# Mutating a helical minibinder against an MmcQ/YjbR family protein

The target is an MmcQ/YjbR family DNA-binding protein from Bacteroidota. Its binding site spreads across strands, loops and helical residues, mixing aromatic and methionine side chains with charged ones.

Target sequence: MTVDDIRSIALKCPHATEDVKWGNDLCFCIAEKMFCVTTLEGEAKTSLKVPDDKFEELCQRPGFIPAPYMARNKWVLIDNSAKLSGKELEGLIKKSYELVKAKLPKKLQEKLK

Starting binder, 79 residues: SLADMSDDQVLALLQKTDDQLFEKLKALMAEGKADDDEAFMDLARAAESIIKQSNASEEAIAEMHKQLLATVEKVRALN

Co-folded model of the target and the binder:
């Protein structure tokens, strides 16, 4: 997976924005809340939020680990050794977007149609 | 530079950085924002930056992770 693959999927999410943070991370946000973070240079690593009941299962896969210090937040880190299809990658990114959006105030969620 | 620092100097720098991050996270908790994913990503990136720019041994790196995990637990216990 490449930065361009991640970017094209993440920006399909309604109202998604992108920003560069920490000098080398491309961050995709909904209402200023991150749902997907990928490195711009060097070894590509992508972090995203996953459902509570899928977290342990995903972290058993090669190339998937709990994002450092964010295991309780249910974020995973996916490195370039991971074997996943473009369809599965798209599903993971869209699910992270939905999870983050669902925690926003209900009035804000309605405005983000 | 961080590359010239001994293991003890790197650990001391991390401890100072960790104390600052702990106070920031504690303040966010008082405002009801301690579970913000970005705040914990800030911590992760600060630790990664120190490790990448140093020549710390594997033992010092393991100690850094242990200290940061303890800080995470302290913050979560305040909630």
């Amino acid at each position: 997976m490449t930065v361009d693959d991640i970017r094209s999927i993440a920006l399909k999410c309604p109202h998604a924005t992108e920003d560069v943070k920490w000098g080398n991370d491309l961050c995709f946000c909904i209402a200023e809340k991150m749902f997907c973070v990928t490195t711009l240079e060097g070894e590509a690593k992508t972090s995203l939020k996953v459902p509570d009941d899928k977290f342990e299962e995903l972290c058993q896969r090669p190339g998937f680990i709990p994002a450092p210090y964010m295991a309780r937040n249910k974020w995973v880190l996916i490195d370039n050794s991971a074997k996943l299809s473009g369809k599965e990658l798209e599903g993971l990114i869209k699910k992270s977007y939905e999870l983050v959006k669902a925690k926003l105030p209900k009035k804000l969620q309605e405005k983000l149609k | 530079s961080l590359a010239d620092m001994s293991d003890d100097q790197v650990l001391a720098l991390l401890q100072k950085t960790d104390d600052q991050l702990f106070e920031k996270l504690k303040a966010l908790m008082a405002e009801g924002k301690a579970d913000d994913d970005e705040a914990f990503m800030d911590l992760a990136r600060a630790a990664e930056s120190i490790i990448k720019q140093s020549n710390a041994s594997e033992e010092a790196i393991a100690e850094m992770h242990k200290q940061l995990l303890a800080t995470v637990e302290k913050v979560r216990a305040l909630n």

The binder's second helix lies against target W22, M34, M70 and W75, with salt bridges to target K21, D25 and K49. Its third helix meets target Y69, R72 and N73. All structures and binding effects described here are computed, and nothing has been measured.

## L25Y

Binder L25, in helix 1, has no steady contact with the target. Tyrosine here gives a large predicted gain, and this design becomes the running best. Y25 has no steady contact either, but binder A34 and D35 now engage target K33 and M34, while binder D37 and M41 lose target K49 and W75, respectively. The effect may be indirect, through how the binder sits.

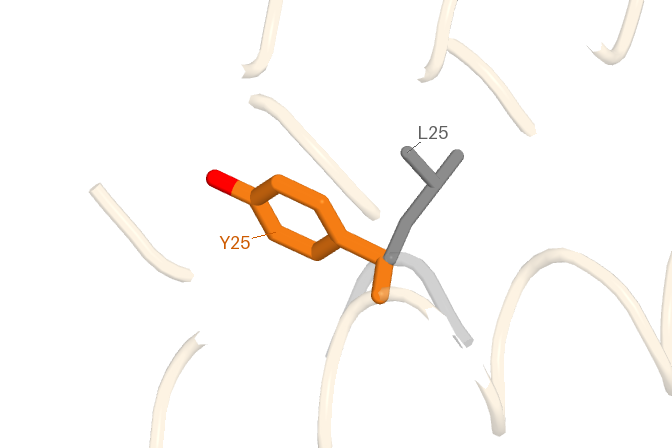
L25Y with the old binder laid onto the new pose, the old side chain gray and the new one orange; target residues, blue in close-ups, are too distant to appear. Dashes in these pictures mark polar contacts in a single prediction; the description keeps to bonds found in a majority of the models.

## F40I

In helix 2, binder F40 rests against target M70 and N73. The isoleucine design is predicted to bind more tightly, so the mutation is kept. I40 touches target Y69 and M70, and binder D37 regains its salt bridge, though the new A34 and D35 contacts go. A smaller aliphatic side chain probably fits beside target M70 better than a ring.

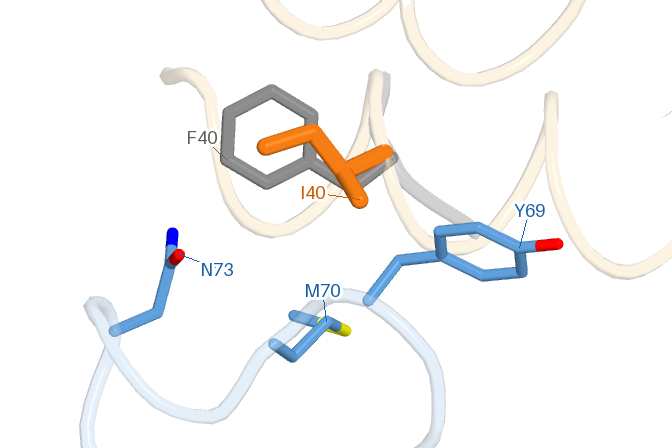
F40I beside target Y69, M70 and N73.

## D42A

Binder D42, also in helix 2, touches target W22 and hydrogen-bonds to it. Predicted binding is greatly improved with alanine, which is carried forward. A42 still touches W22, binder Y25 now supplies a hydrogen bond to it, and the binder's loop meets target E32 and K33. The likely benefit is that a carboxylate no longer has to shed water beside a largely nonpolar ring.

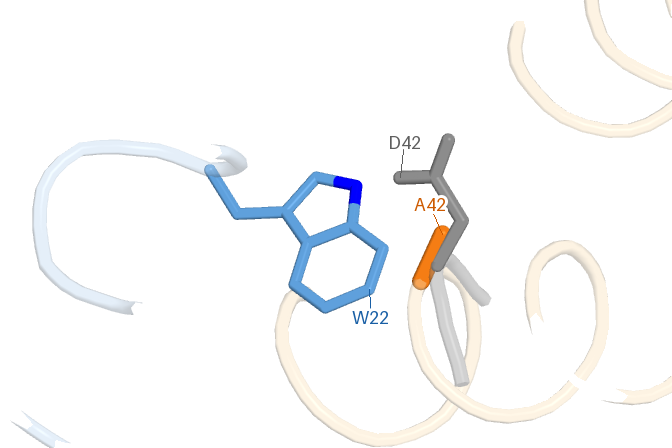
D42A next to target W22.

## I40M and R45Y

Binder I40 contacts target Y69 and M70, while binder R45, further along helix 2, lies against target W22 and forms a salt bridge with D25. Together the mutations bring a large predicted loss, and neither is kept. M40 retains only M70. Y45 reaches target V37 and S47 but gives up the salt bridge, and binder H65 and R76 lose hydrogen bonds. Helix 3 may be displaced, though neither mutation can be blamed alone.

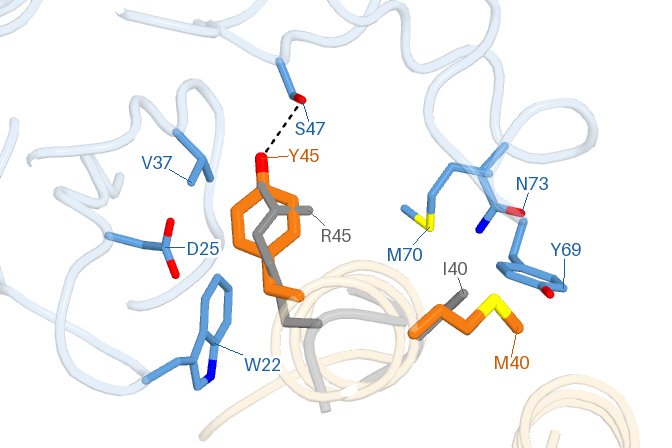
I40M and R45Y among target W22, D25, V37, S47, Y69, M70 and N73.

## A47E and L68T

Binder A47 in helix 2 has no steady target contact, and L68 in helix 3 touches target Y69. The predicted effect of the pair is positive, and both join the running best. E47 lies against Y69 and hydrogen-bonds to it, while binder T68 and V72 also touch it. A polar partner for the tyrosine is a plausible reason, but the two contributions cannot be separated.

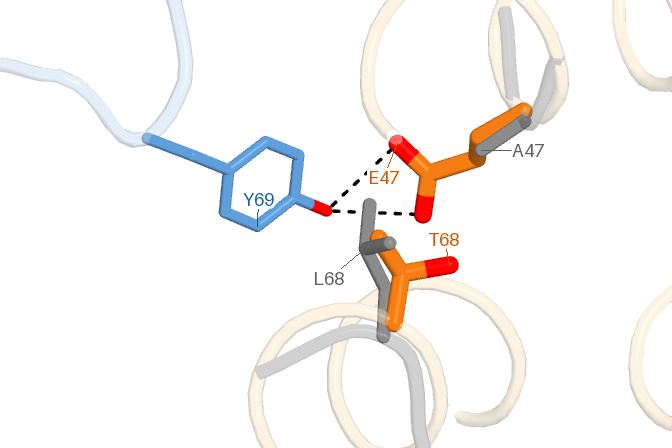
A47E and L68T around target Y69.

## D36E

Binder D36 only grazes target N73. With glutamate, predicted binding is unchanged, and the running best keeps D36. The longer side chain does hydrogen-bond to N73, but that bond may be worth little more than the bonds to water it replaces.

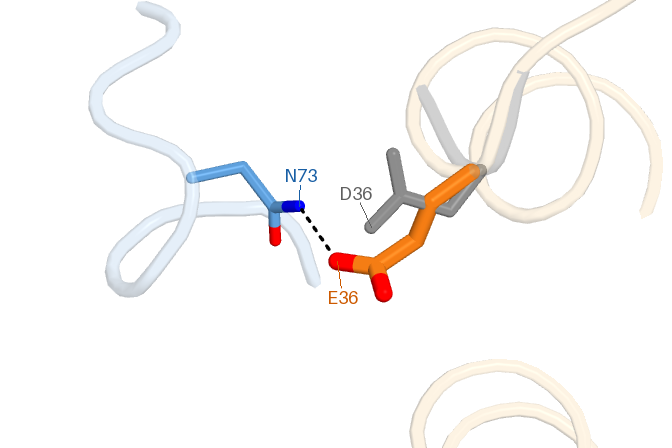
D36E near target N73.

## D36E and I51K

This design pairs the same mutation, at the fringe of target N73, with one at binder I51, a helix 2 residue without steady target contact. The predicted effect is neutral, and neither is retained. E36 again bonds to N73, K51 finds no partner, and binder H65 adds packing against target Y69. Position 51 seems to matter little to the interface.

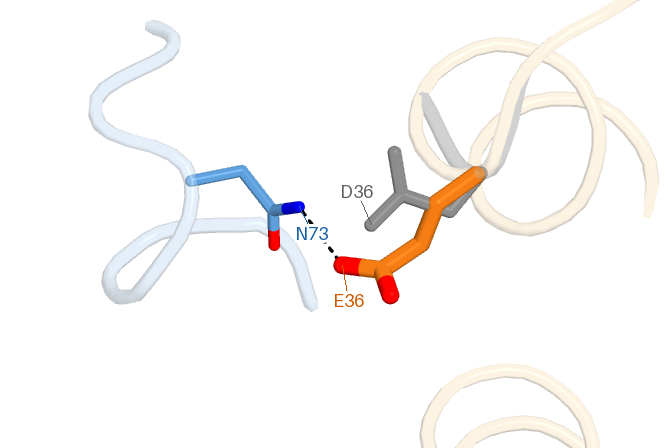
D36E in the double mutant, with target N73.

## A44V

Binder A44 in helix 2 sits against target Y69. Valine is predicted to destabilize the complex, so alanine stays. V44 touches target P68 as well as Y69, but binder V72 loses its contact with that tyrosine. The space seems too tight to take extra methyl groups without disturbing the neighbors.

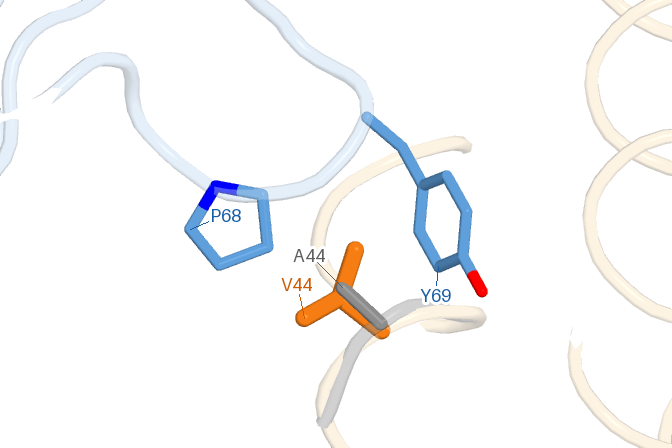
A44V against target P68 and Y69.

## R45H

Binder R45 runs along target W22 and pairs with the charge of target D25. Histidine leaves predicted binding about where it was and is not adopted. It keeps the W22 contact and hydrogen-bonds to D25, apparently an adequate substitute for the salt bridge.

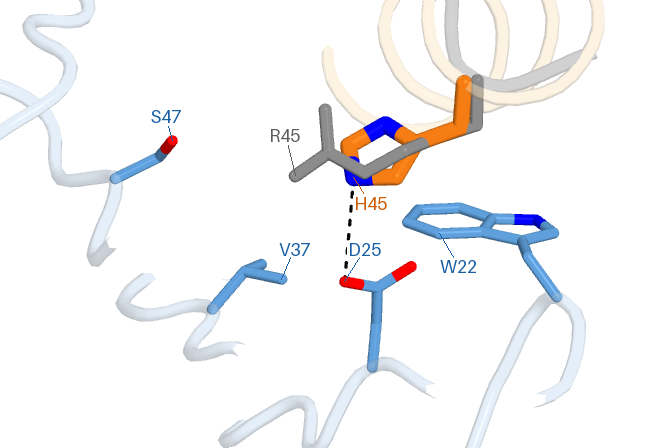
R45H with target W22, D25, V37 and S47.

## L69E

Binder L69 in helix 3 touches the target's Y69, which happens to share its number. Glutamate gives neither a predicted gain nor a loss, and leucine remains. E69 hardly reaches the tyrosine, suggesting that this particular contact contributes little.

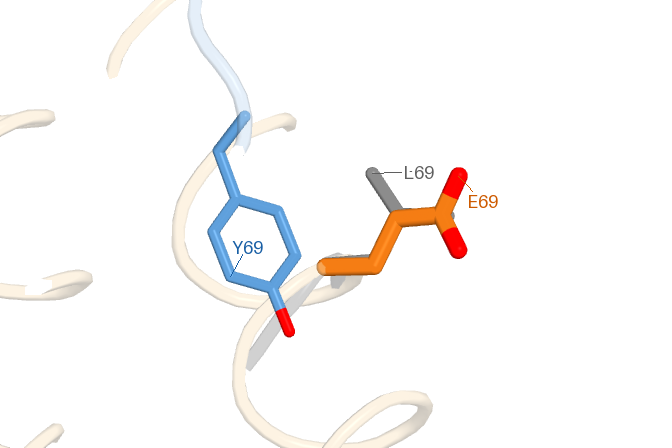
Binder L69E beside target Y69.

## R45L

Here leucine replaces the binder arginine that contacts target W22 and D25. The design is predicted to bind about as tightly as the running best, which stands. L45 touches only W22, and binder A44 picks up target P68. The salt bridge therefore looks dispensable, at least when nonpolar contact with W22 remains.

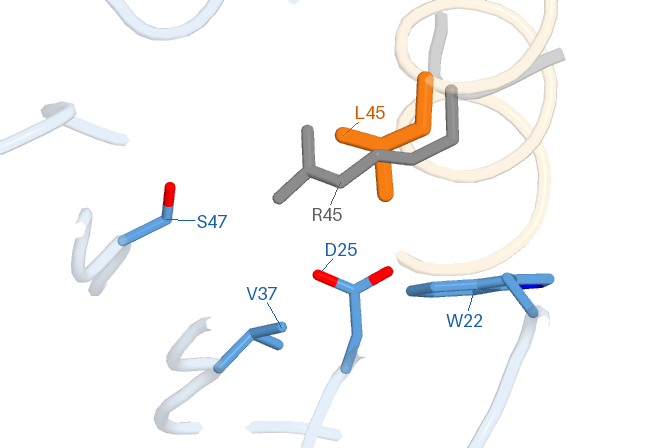
R45L with target W22, D25, V37 and S47.

## I40A and A70E

Binder I40 lies against target Y69 and M70, whereas binder A70 in helix 3 has no steady target contact. Predicted binding is sharply reduced, and both mutations are dropped. A40 loses M70, E70 makes no lasting contact, and binder Y25 and R76 lose hydrogen bonds to target W22 and N73. Lost packing at position 40 is the likelier cause, although A70E is not tested alone.

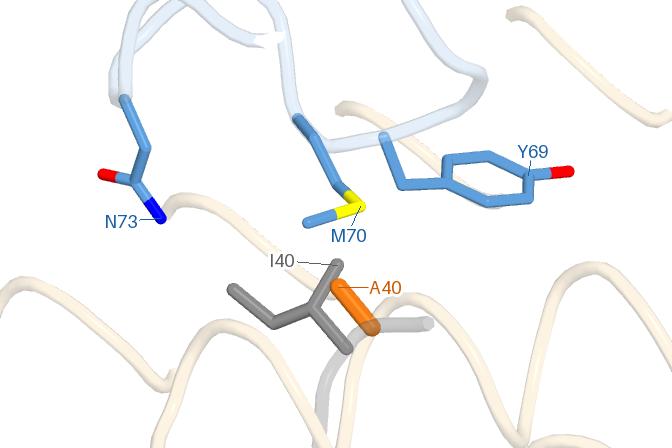
I40A beside target Y69, M70 and N73.

## L69Y

Tyrosine now replaces binder L69, which contacts target Y69. This design is predicted to bind more weakly and is set aside. The new ring touches target A71 instead, and binder K33 loses target E32. Since glutamate is tolerated here, the ring's bulk is a likelier problem than the missing leucine contact.

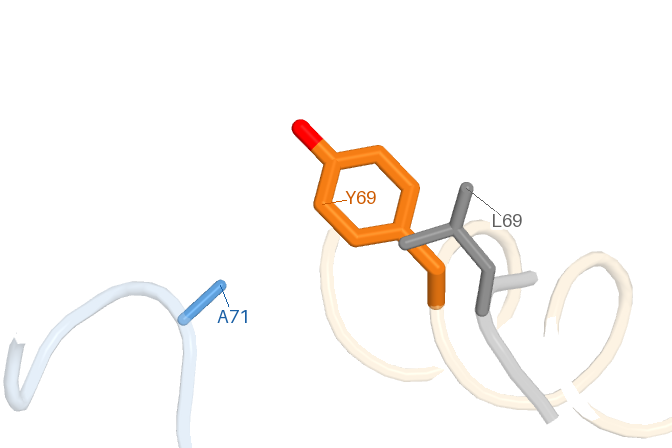
L69Y near target A71, with the old binder laid onto the new pose.

## E38R and A44T

Binder E38 in helix 2 forms a salt bridge with target K21 and touches W22 and M34; binder A44 meets target Y69. The predicted effect is strongly negative, leaving the running best as it is. R38 pairs with target E32 but puts a positive charge near K21, and the binder's loop loses contacts. T44 hydrogen-bonds to the backbone of target P68, yet is branched like valine. Repulsion and crowding could both contribute.

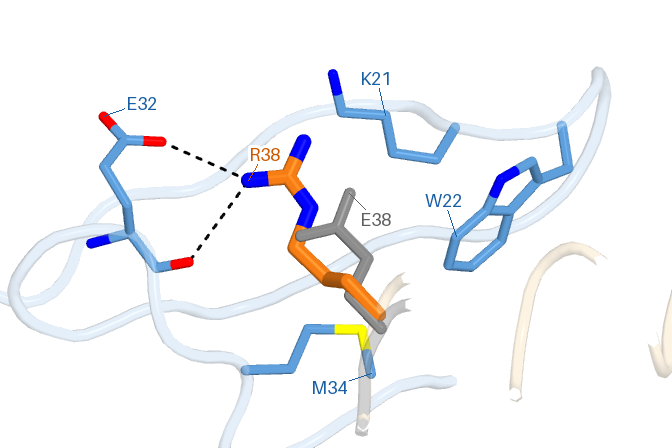
E38R among target K21, W22, E32 and M34.

## R76L

Binder R76 in helix 3 hydrogen-bonds to target N73 and the backbone of target Y69, while lying against the like-charged target R72. Predicted binding is essentially unchanged with leucine, so arginine stays. L76 only brushes R72 and N73. Relief of repulsion may offset the lost hydrogen bonds.

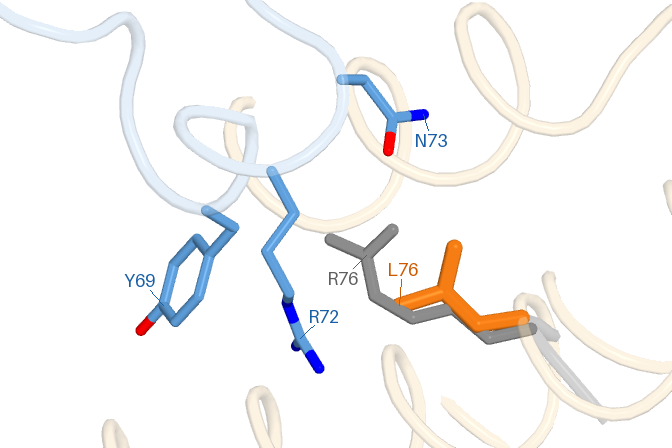
R76L with target Y69, R72 and N73.

## R45M

Methionine removes the charge of binder R45, the neighbor of target W22 and salt-bridge partner of D25. The predicted effect is neutral, and the mutation is not carried forward. M45 touches both residues, and binder A44 gains target P68. As with histidine and leucine, covering W22 seems to be enough.

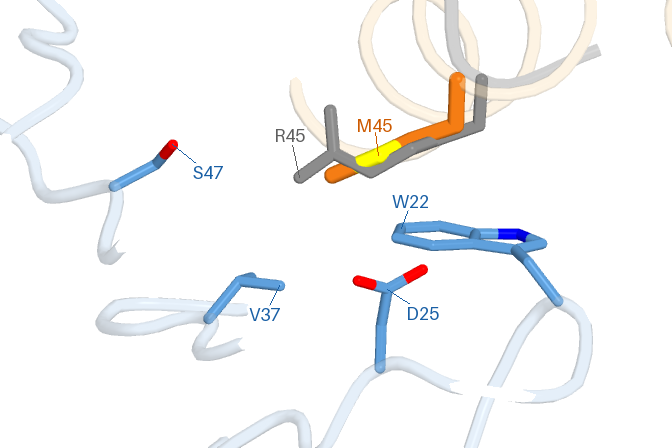
R45M with target W22, D25, V37 and S47.

## A44R

Arginine replaces binder A44, whose methyl group sits by target Y69. The result is a large predicted loss, and alanine is retained. The complex cannot be modelled reliably, so there are no new contacts to interpret. Given the valine result, a long charged side chain probably has no room here.

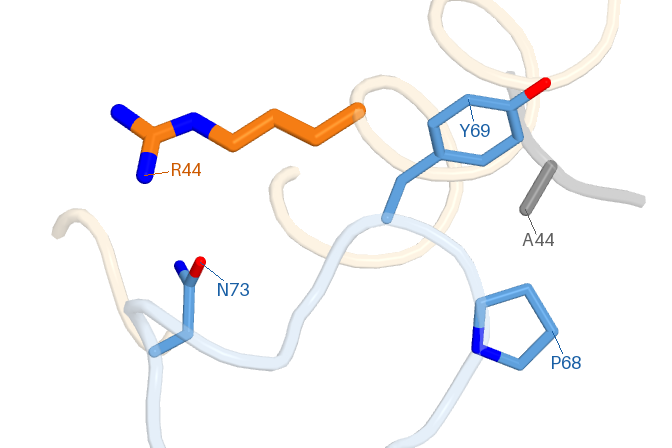
A44R laid onto the earlier design's pose, with target P68, Y69 and N73.

## I40L

Binder I40, in contact with target Y69 and M70, is exchanged for its isomer. Predicted binding holds steady, and the running best keeps isoleucine. L40 touches only M70, which suggests that a medium-sized aliphatic group there matters more than reaching Y69.

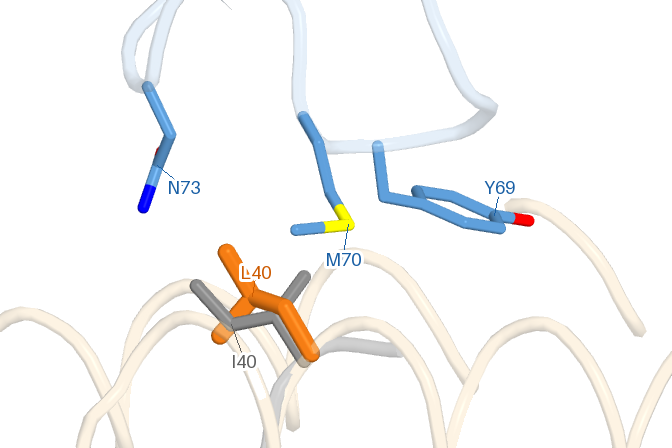
I40L beside target Y69, M70 and N73.

## L25Y, F40I, D42A, A47E and L68T together

The best design overall carries these five mutations. It is predicted to bind much more tightly than the start, and its interface is modelled with confidence.

Final sequence: SLADMSDDQVLALLQKTDDQLFEKYKALMAEGKADDDEAIMALARAEESIIKQSNASEEAIAEMHKQTLATVEKVRALN

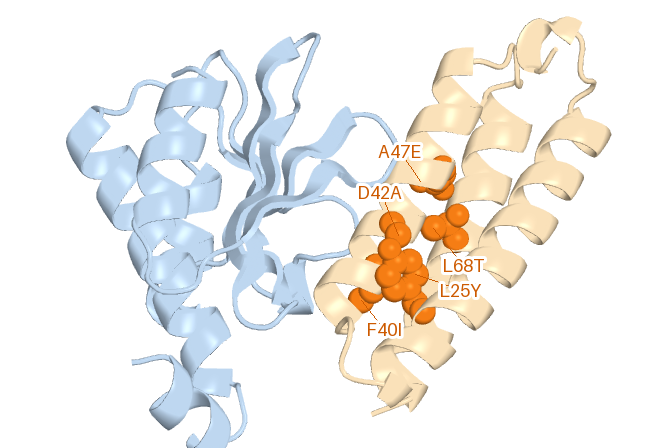
The final complex, with the target pale blue, the binder pale orange and side chains that differ from the start as orange spheres.

## What this target wants from a binder

The predictions favor a compact, largely nonpolar face on binder helix 2: isoleucine or leucine at 40 against target M70, alanine rather than aspartate at 42 beside target W22, and alanine at 44 against target Y69. Binder M41 lies among target W22, M34, V37, M70 and W75, and binder D37 hydrogen-bonds to target N73 and W75, though neither position is varied.

Around that face, they favor tyrosine at binder position 25 and the E47 and T68 combination beside target Y69. Binder E38 complements target K21, although its reversal is tested only alongside another mutation. Binder positions 36, 45 and 76 are more forgiving: adding or removing a polar contact there can leave predicted binding unchanged, and arginine, histidine, leucine and methionine all serve at 45.

The clearest things to avoid are larger side chains at binder position 44 and tyrosine at binder position 69. The pairs I40M with R45Y, I40A with A70E, and E38R with A44T are all strongly disfavored. Overall, the predictions appear to reward side chains that fit around target W22, Y69 and M70 more than they reward extra polar contacts.